Biochemist: The target is the ZSWIM3 N-terminal domain-containing protein from Cotesia glomerata, possibly just one domain of it: MVSSMSEYFFKKQIFNSYDELNTLVMRYEKYEKQKLFNRNRIPLREDDENSEENRNRLIYKTIRYECKFGKNYHGSEAEVRQTNYFKRNCPFFIQINKPLNAQVLRISTLNLAHNHPHVIRKKL

The starting design is a 91-residue minibinder: NKEDEEDALYIRVDVQNRLYDIMDAVEDNPPKEAEKKVKKMIEEIYNYVLRLIKKKPKKSQKKLMKVLEKGMKKLRKEAKKLLKEKKKAAQ

The two are predicted to dock like this:
């Protein structure tokens, strides 16, 4: 068994499109009651020897998802008061990269641990 | 200029992230095969980024080559560390 095997994300998991990845992220957020932000992202560029079709399908070369309550959290004061955990350095992340020789997105490394309870959403 | 800084960032991050591919190759292979694959991967990464740089104005290429060489030096250093750890773990 892969140590990071979960219902949603695991190391070396492959997505054939950004939409596939994003759909899974939204499902995770809904059912695990968490909020993730797409941080440090680098788009595919025309000069990267990628076809227009591949660029439109994959969108990015590099994507990093982090928890809303990660190191760089900057929420409103009202939202901050409601969670008690808003200023924590939540360790959750998912790092995704396009391999050099493959036209897919792949999870390179991840940490699925949160250091807070479920995130309270303003509008469900 | 601003375009050169954006290109430099793009190259730096691209090379940095190739470490994950190298880590997978080391993890997935016995020490001798891992070393061979990593050497090939490093050559492929360098040649790919070099092709991107060569598409830029000649004036910009000097700066971008410096970024590539710095990134590759770090990548080779990390790859050597991973291969050493792999060999030790296999004993």
């Amino acid at each position: 068994m892969v140590s990071s095997m979960s219902e949603y994300f695991f190391k070396k998991q492959i997505f054939n499109s950004y939409d596939e990845l994003n759909t899974l992220v939204m499902r995770y957020e809904k059912y695990e009651k968490q909020k993730l932000f797409n941080r440090n992202r680098i788009p595919l560029r025309e000069d990267d020897e990628n076809s227009e079709e591949n660029r439109n399908r994959l969108i990015y070369k590099t994507i990093r998802y982090e928890c809303k309550f990660g190191k760089n959290y900057h929420g409103s004061e009202a939202e901050v008061r409601q969670t008690n955990y808003f200023k924590r350095n939540c360790p959750f992340f998912i790092q995704i990269n396009k391999p050099l020789n493959a036209q897919v997105l792949r999870i390179s490394t991840l940490n699925l641990a949160h250091n807070h309870p479920h995130v309270i959403r303003k509008k469900l | 200029n601003k375009e050169d800084e954006e290109d430099a960032l793009y190259i730096r991050v691209d090379v940095q992230n190739r470490l994950y591919d190298i880590m997978d190759a080391v993890e997935d292979n016995p020490p001798k095969e891992a070393e061979k694959k990593v050497k090939k991967m490093i050559e492929e990464i360098y040649n790919y980024v070099l092709r991107l740089i060569k598409k830029k104005p000649k004036k910009s290429q000097k700066k971008l080559m410096k970024v590539l060489e710095k990134g590759m030096k770090k990548l080779r250093k990390e790859a050597k560390k991973l291969l050493k750890e792999k060999k030790k773990a296999a004993q």

How does it sit?

Structural biologist: All structures and binding outcomes here are computed predictions, not measurements. The binder's first helix lies across the target's strands. Its Tyr10 rests against target Ile42, Arg45, Asp48 and Lys61, and its Tyr20 against target Gln95, Ser108 and Thr109. Further along, binder Asp24, Glu27 and Asp28 meet target Lys11, Lys12 and Arg106. The second helix reaches the target loops around Glu49 and Leu100.

Biochemist: Is the variant with binder arginine 18 to threonine worse at binding than the starting design?

Structural biologist: No, it is predicted to be far better, and becomes the current lead. This first-helix arginine touches target Leu100 and hydrogen-bonds to the Lys98 backbone, but sits near the positive Lys61. Threonine makes no lasting contact, so relief of charge repulsion may explain the gain.

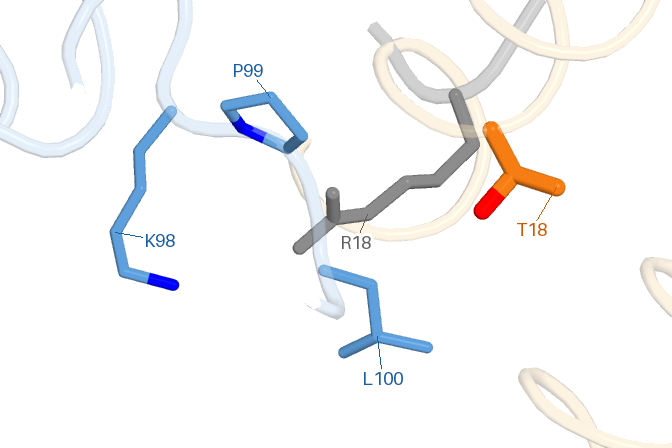
Arginine 18 to threonine near target Lys98, Pro99 and Leu100, with the old side chain gray, the new one orange and target residues blue. Each close-up shows one of several predicted models, with close polar atoms joined by dashes; the discussion ignores those that don't recur across predictions.

Biochemist: Rate tyrosine 10 to phenylalanine with tyrosine 20 to serine: helps, hurts, or neutral?

Structural biologist: Hurts badly in the prediction, leaving no reliable placement on the target. Position 10 loses its hydroxyl and position 20 its ring, and this step cannot separate their costs.

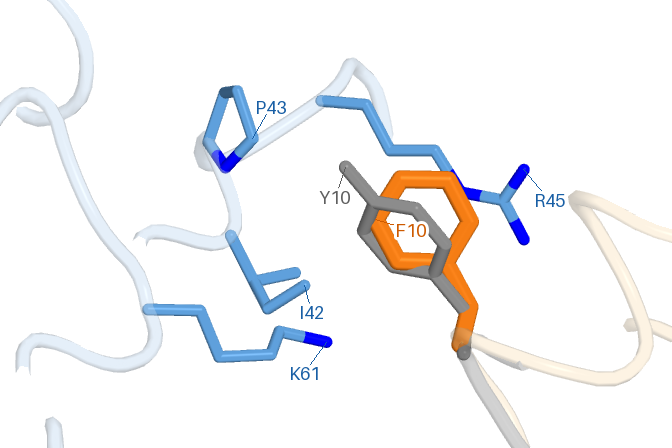
Tyrosine 10 to phenylalanine, overlaid on the earlier pose, near target Ile42, Pro43, Arg45 and Lys61.

Biochemist: Does tyrosine 20 to phenylalanine make this a better binder?

Structural biologist: No, predicted binding is about the same, so tyrosine stays. Phenylalanine still covers target Gln95, Ser108 and Thr109, though not Asn97. That suggests the hydroxyl is dispensable here.

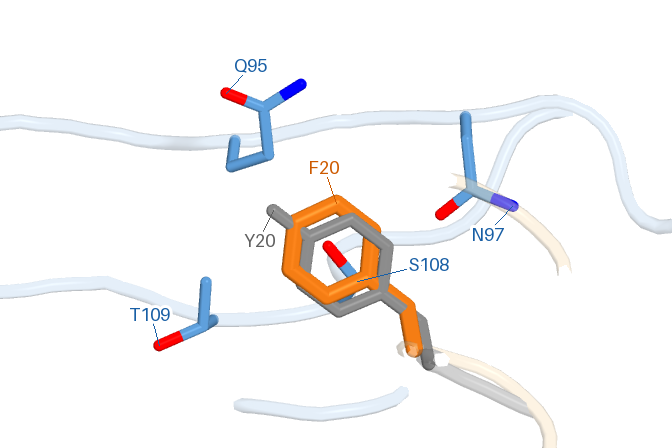
Tyrosine 20 to phenylalanine beside target Gln95, Asn97, Ser108 and Thr109.

Biochemist: Take aspartate 7 to asparagine, glutamate 27 to aspartate, glutamate 44 to aspartate and leucine 52 to isoleucine. Is that worse than the current lead?

Structural biologist: No, it is computed to be equivalent, and is not kept. Binder Asn7 trades a salt bridge with target Arg45 for a hydrogen bond, while binder Asp27 still pairs with target Lys11. On the second helix, Asp44 loses the bond to target Asn101, and Ile52 settles against target Asp47.

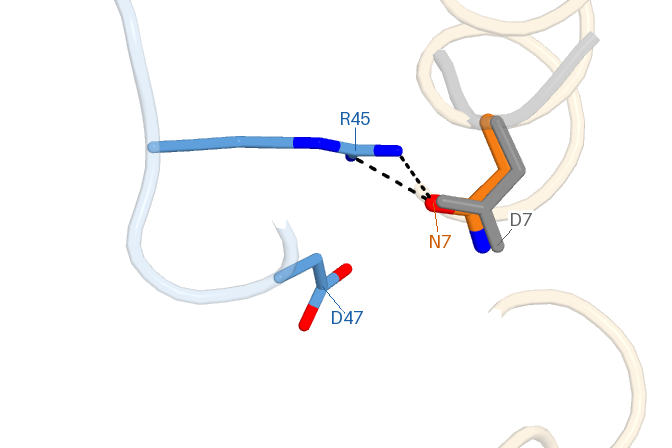
Aspartate 7 to asparagine near target Arg45 and Asp47.

Biochemist: How do you rate glutamate 6 to methionine, tyrosine 20 to lysine, tyrosine 48 to phenylalanine and arginine 51 to glutamine?

Structural biologist: They are predicted to hurt greatly, with no convincing complex. In the current lead, Glu6 and Arg51 form salt bridges with target Arg45 and Glu49. Both charges go, and a flexible cation replaces the ring at 20, so several causes are plausible.

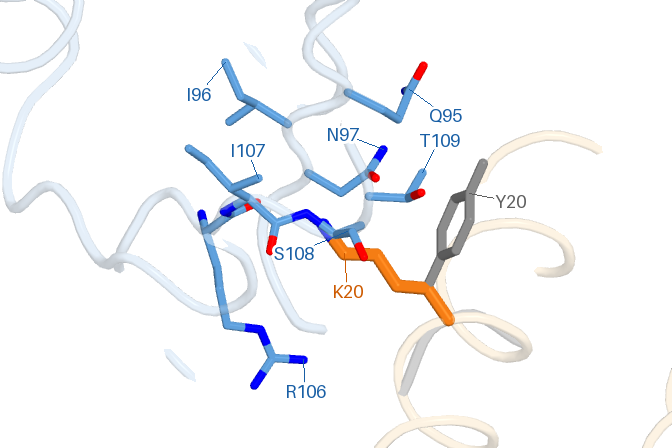
Tyrosine 20 to lysine, overlaid on the earlier pose, near target Gln95, Arg106, Ser108 and Thr109.

Biochemist: Does tyrosine 10 to arginine improve the binder?

Structural biologist: No, it is predicted to be far worse. Arginine keeps the hydrogen bond to the target's Pro43 backbone and pairs with Asp48, but brings positive charge beside Arg45 and Lys61, which probably repel it. Binder Tyr48 and Arg51 also lose hold of target Glu49.

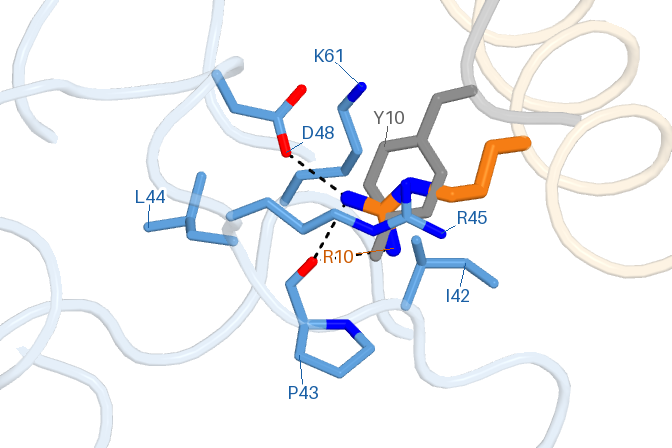
Tyrosine 10 to arginine among target Ile42, Pro43, Arg45, Asp48 and Lys61.

Biochemist: Is tyrosine 10 to tryptophan worse than the current lead?

Structural biologist: Yes, far worse in the prediction. Tryptophan still lies against target Ile42 and Arg45 and bonds to the Pro43 backbone, though it leaves Lys61. Such similar contacts don't explain so large a drop.

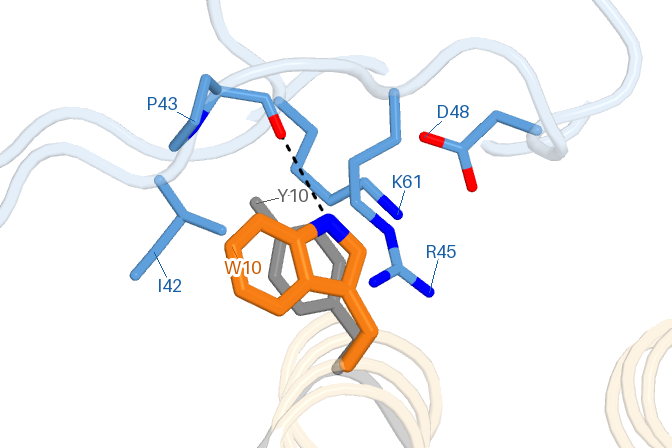
Tyrosine 10 to tryptophan beside target Ile42, Pro43, Arg45 and Lys61.

Biochemist: Rate tyrosine 10 to glutamate: helps, hurts, or neutral?

Structural biologist: Hurts severely, with no dependable pose predicted. An acid might seem suited to target Arg45 and Lys61, but it presumably cannot replace a ring lying against Ile42 and the hydrocarbon stems of those basic residues.

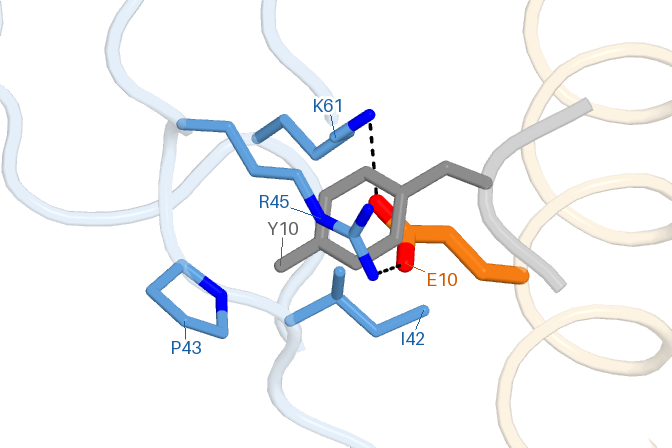
Tyrosine 10 to glutamate near target Ile42, Pro43, Arg45 and Lys61.

Biochemist: Do glutamate 44 to tyrosine and isoleucine 45 to glutamate make a better binder?

Structural biologist: No, the predicted result is far worse, and the placement is uncertain. In the current lead's second helix, Glu44 hydrogen-bonds to target Asn101 and Ile45 grazes target Leu100. A charge beside that leucine may be costly, but neither replacement is isolated.

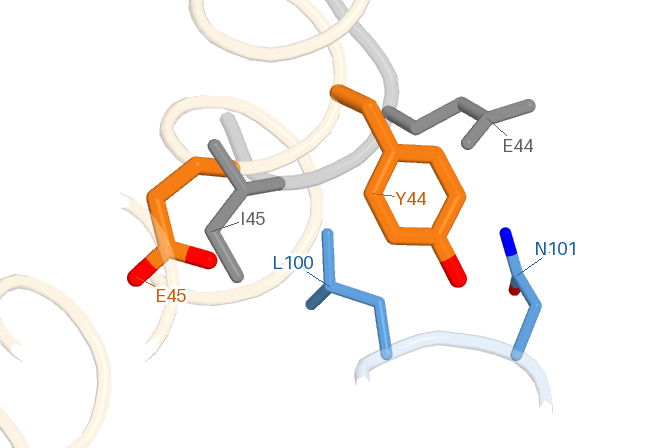
Glutamate 44 to tyrosine and isoleucine 45 to glutamate near target Leu100 and Asn101.

Biochemist: Is aspartate 21 to glutamate with leucine 52 to glutamine worse at binding?

Structural biologist: No, it is predicted to be better, and both enter the current lead. Binder position 21 gives up its salt bridge with target Arg106, and the longer glutamate instead lies against Pro99 and hydrogen-bonds to the Leu100 backbone. Binder Gln52 hydrogen-bonds to target Glu49, whereas leucine only brushes Asp47. Either new loop contact could supply the gain.

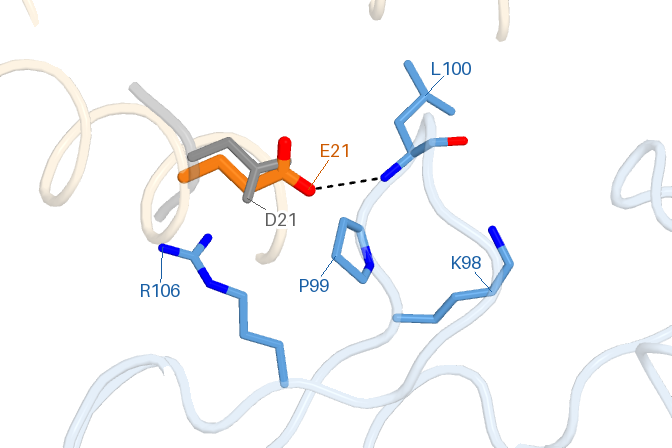
Aspartate 21 to glutamate near target Lys98, Pro99, Leu100 and Arg106.

Biochemist: How do you rate glutamate 69 to lysine?

Structural biologist: Neutral in the prediction, and it is not kept. This position is on the third helix, where neither side chain steadily contacts the target.

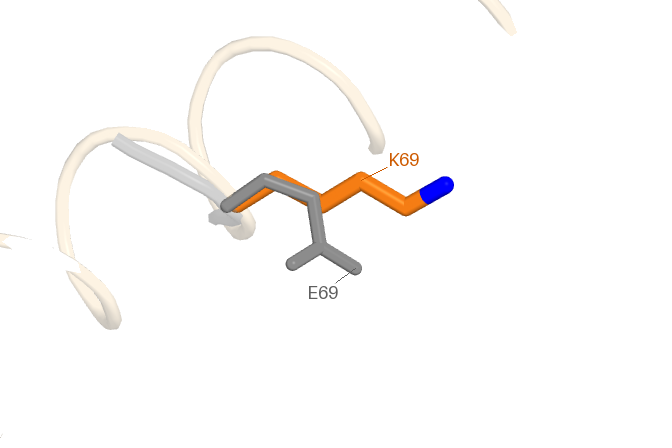
Glutamate 69 to lysine, with no target residue close enough to draw.

Biochemist: Do tyrosine 10 to tryptophan, glutamate 44 to isoleucine, arginine 51 to histidine and lysine 55 to asparagine improve binding?

Structural biologist: No, modelled binding is far worse, without a trustworthy pose. Tryptophan is a suspect, given its earlier effect alone, but this step also replaces the partners of target Asn101 and Glu49.

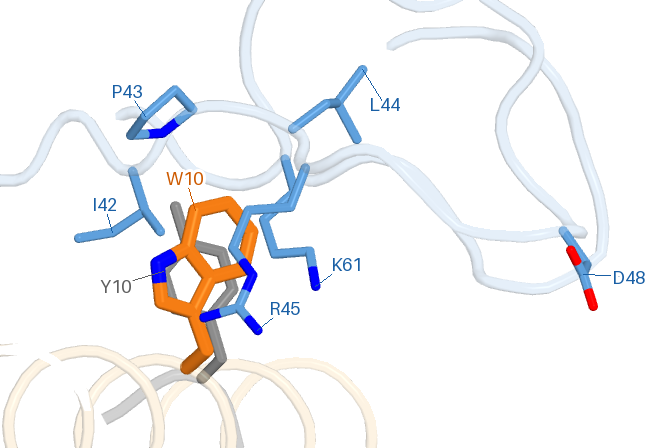
Tyrosine 10 to tryptophan near target Ile42, Pro43, Leu44 and Arg45.

Biochemist: Is isoleucine 45 to leucine worse than the current lead?

Structural biologist: No, it is predicted to be equivalent, so isoleucine stays. Binder Ile45 now rests against target Leu100, which leucine only skims. A similar-sized hydrophobic residue seems acceptable.

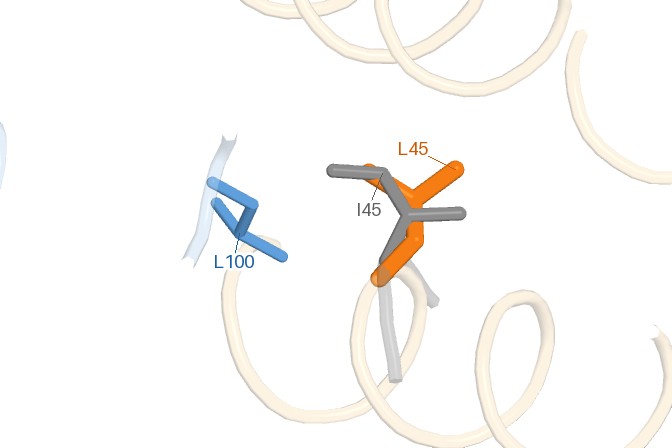
Isoleucine 45 to leucine beside target Leu100.

Biochemist: Rate isoleucine 45 to tryptophan: helps, hurts, or neutral?

Structural biologist: It is predicted to hurt greatly. Despite its size, tryptophan hardly contacts target Leu100. Binder Glu6 also loses its salt bridge with target Arg45, and binder Tyr10 its bond to target Pro43, suggesting that the bulk shifts the interface.

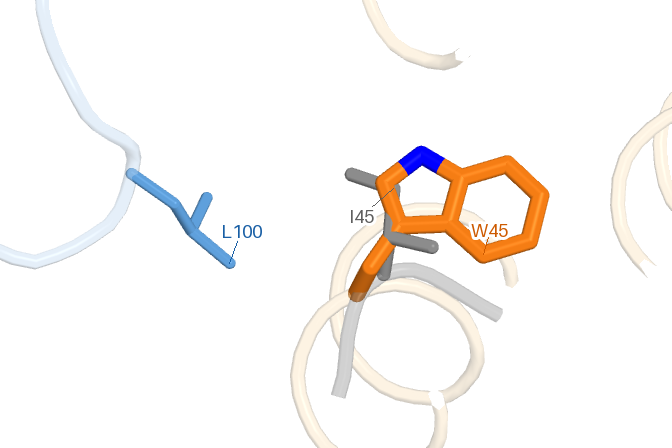
Isoleucine 45 to tryptophan beside target Leu100.

Biochemist: Do glutamate 6 to asparagine, aspartate 14 to asparagine, glutamate 21 to aspartate and glutamate 44 to isoleucine make a better binder?

Structural biologist: No, a far worse one by prediction, with no settled placement. This removes the charges pairing with target Arg45 and Lys61, shortens the side chain reaching the Leu100 backbone, and takes away Asn101's partner. Any of these could contribute.

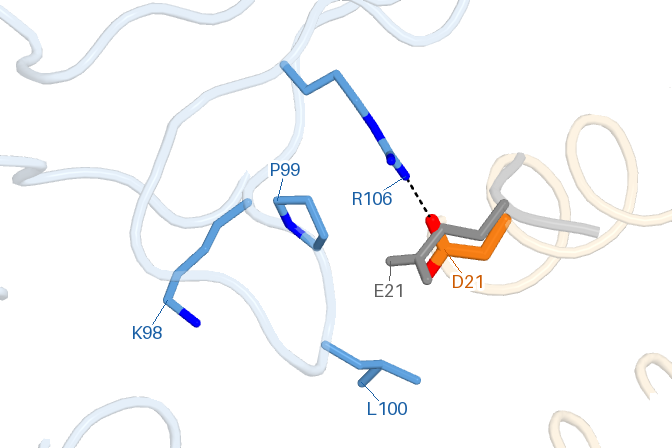
Glutamate 21 to aspartate near target Lys98, Pro99, Leu100 and Arg106.

Biochemist: Is tyrosine 20 to threonine with glutamate 21 to isoleucine worse?

Structural biologist: Yes, predicted binding is worse. Binder Thr20 keeps target Ser108 but loses Gln95 and Thr109. Binder Ile21 leans on target Arg106, giving up Pro99 and the Leu100 backbone bond. Both losses may matter.

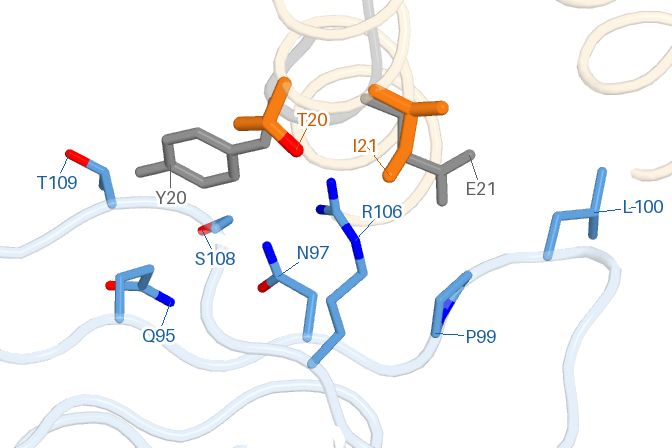
Tyrosine 20 to threonine and glutamate 21 to isoleucine near target Gln95, Pro99, Leu100, Arg106 and Ser108.

Biochemist: How do you rate tyrosine 10 to tryptophan alone, on the current lead?

Structural biologist: Again it hurts badly in the prediction. Tryptophan keeps tyrosine's contacts and this time touches target Lys61, so losing that contact cannot be the general explanation. Binder Glu6 loses its salt bridge with target Arg45; perhaps the larger ring fits awkwardly.

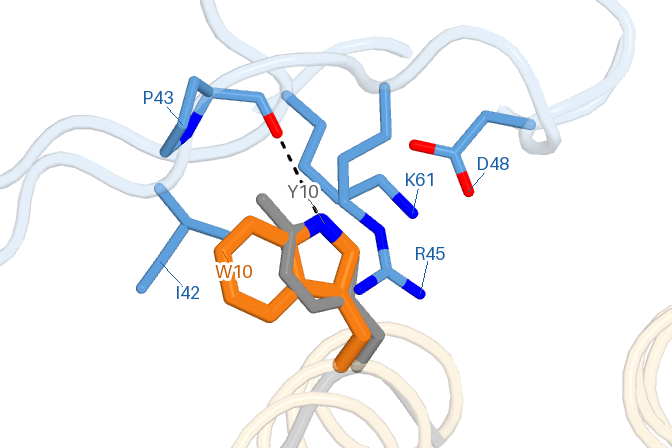
Tyrosine 10 to tryptophan among target Ile42, Pro43, Arg45, Asp48 and Lys61.

Biochemist: Do glutamate 6 to isoleucine, aspartate 7 to asparagine, threonine 18 to alanine and glutamate 69 to lysine make a better binder?

Structural biologist: Yes, they are predicted to, and all join the current lead. Salt bridges with target Arg45 give way to a glancing contact from binder Ile6 and a hydrogen bond from Asn7. Binder positions 18 and 69 still make no steady contact. Removing position 7's charge near target Asp47 may help, but that replacement also appears in an earlier neutral step, so the credit is unclear.

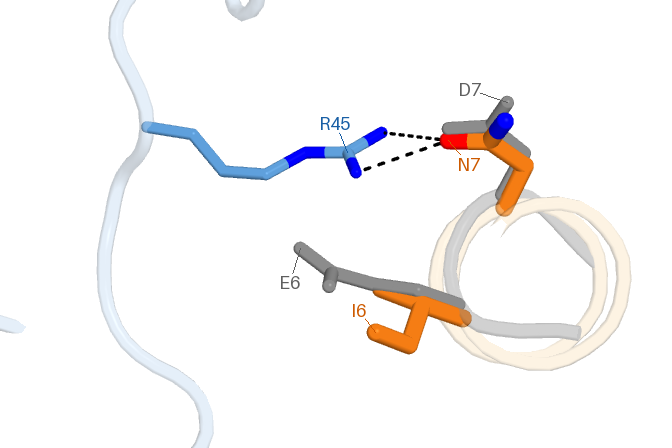
Aspartate 7 to asparagine and glutamate 6 to isoleucine beside target Arg45.

Biochemist: Is the variant with tyrosine 10 to glutamate, tyrosine 20 to leucine, glutamate 21 to isoleucine and isoleucine 45 to alanine worse?

Structural biologist: Yes, it is predicted to be far worse, with no credible pose. It strips both rings from the target's strands and replaces two partners of target Leu100. Judging by its effect alone, glutamate at 10 could be enough.

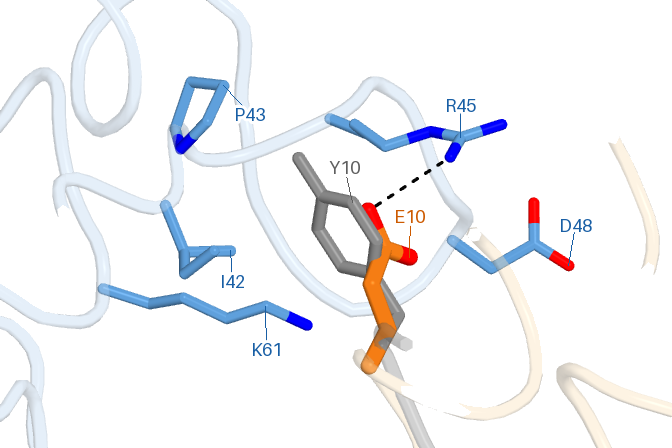
Tyrosine 10 to glutamate among target Ile42, Pro43, Arg45, Asp48 and Lys61.

Biochemist: Which design is best overall?

Structural biologist: The one carrying Ile6, Asn7, Ala18, Glu21, Gln52 and Lys69. It is predicted to bind far better than the start, with a confidently modelled interface.

Its sequence is: NKEDEINALYIRVDVQNALYEIMDAVEDNPPKEAEKKVKKMIEEIYNYVLRQIKKKPKKSQKKLMKVLKKGMKKLRKEAKKLLKEKKKAAQ

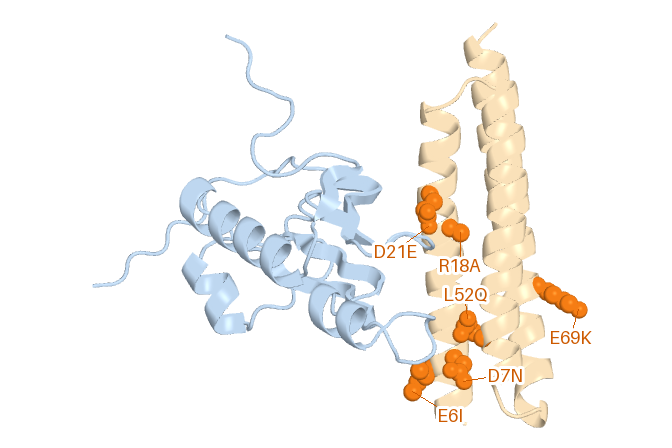
The final complex, with the target pale blue, the binder pale orange and side chains that differ from the start as orange spheres.

Biochemist: What does this target want from a binder?

Structural biologist: The predictions favor tyrosine at binder position 10, against target Ile42 and Arg45 and bonded to the Pro43 backbone. At 20 they favor tyrosine or phenylalanine over target Gln95, Ser108 and Thr109. Position 18 does well small and uncharged, and 45 as isoleucine or leucine beside target Leu100. Binder Glu21 and Gln52 are favored as a pair, hydrogen-bonding to the target's loops.

The best design also keeps binder Tyr48 against those loops, Asp14 paired with target Lys61, Arg51 with target Glu49, and acids at 24, 27 and 28 facing target Lys11, Lys12 and Arg106, though none is varied alone.

The predictions argue against arginine at 10 or 18, near target Lys61, against tryptophan at 10 or 45, and against trading the ring at 10 for glutamate, however positive its surroundings.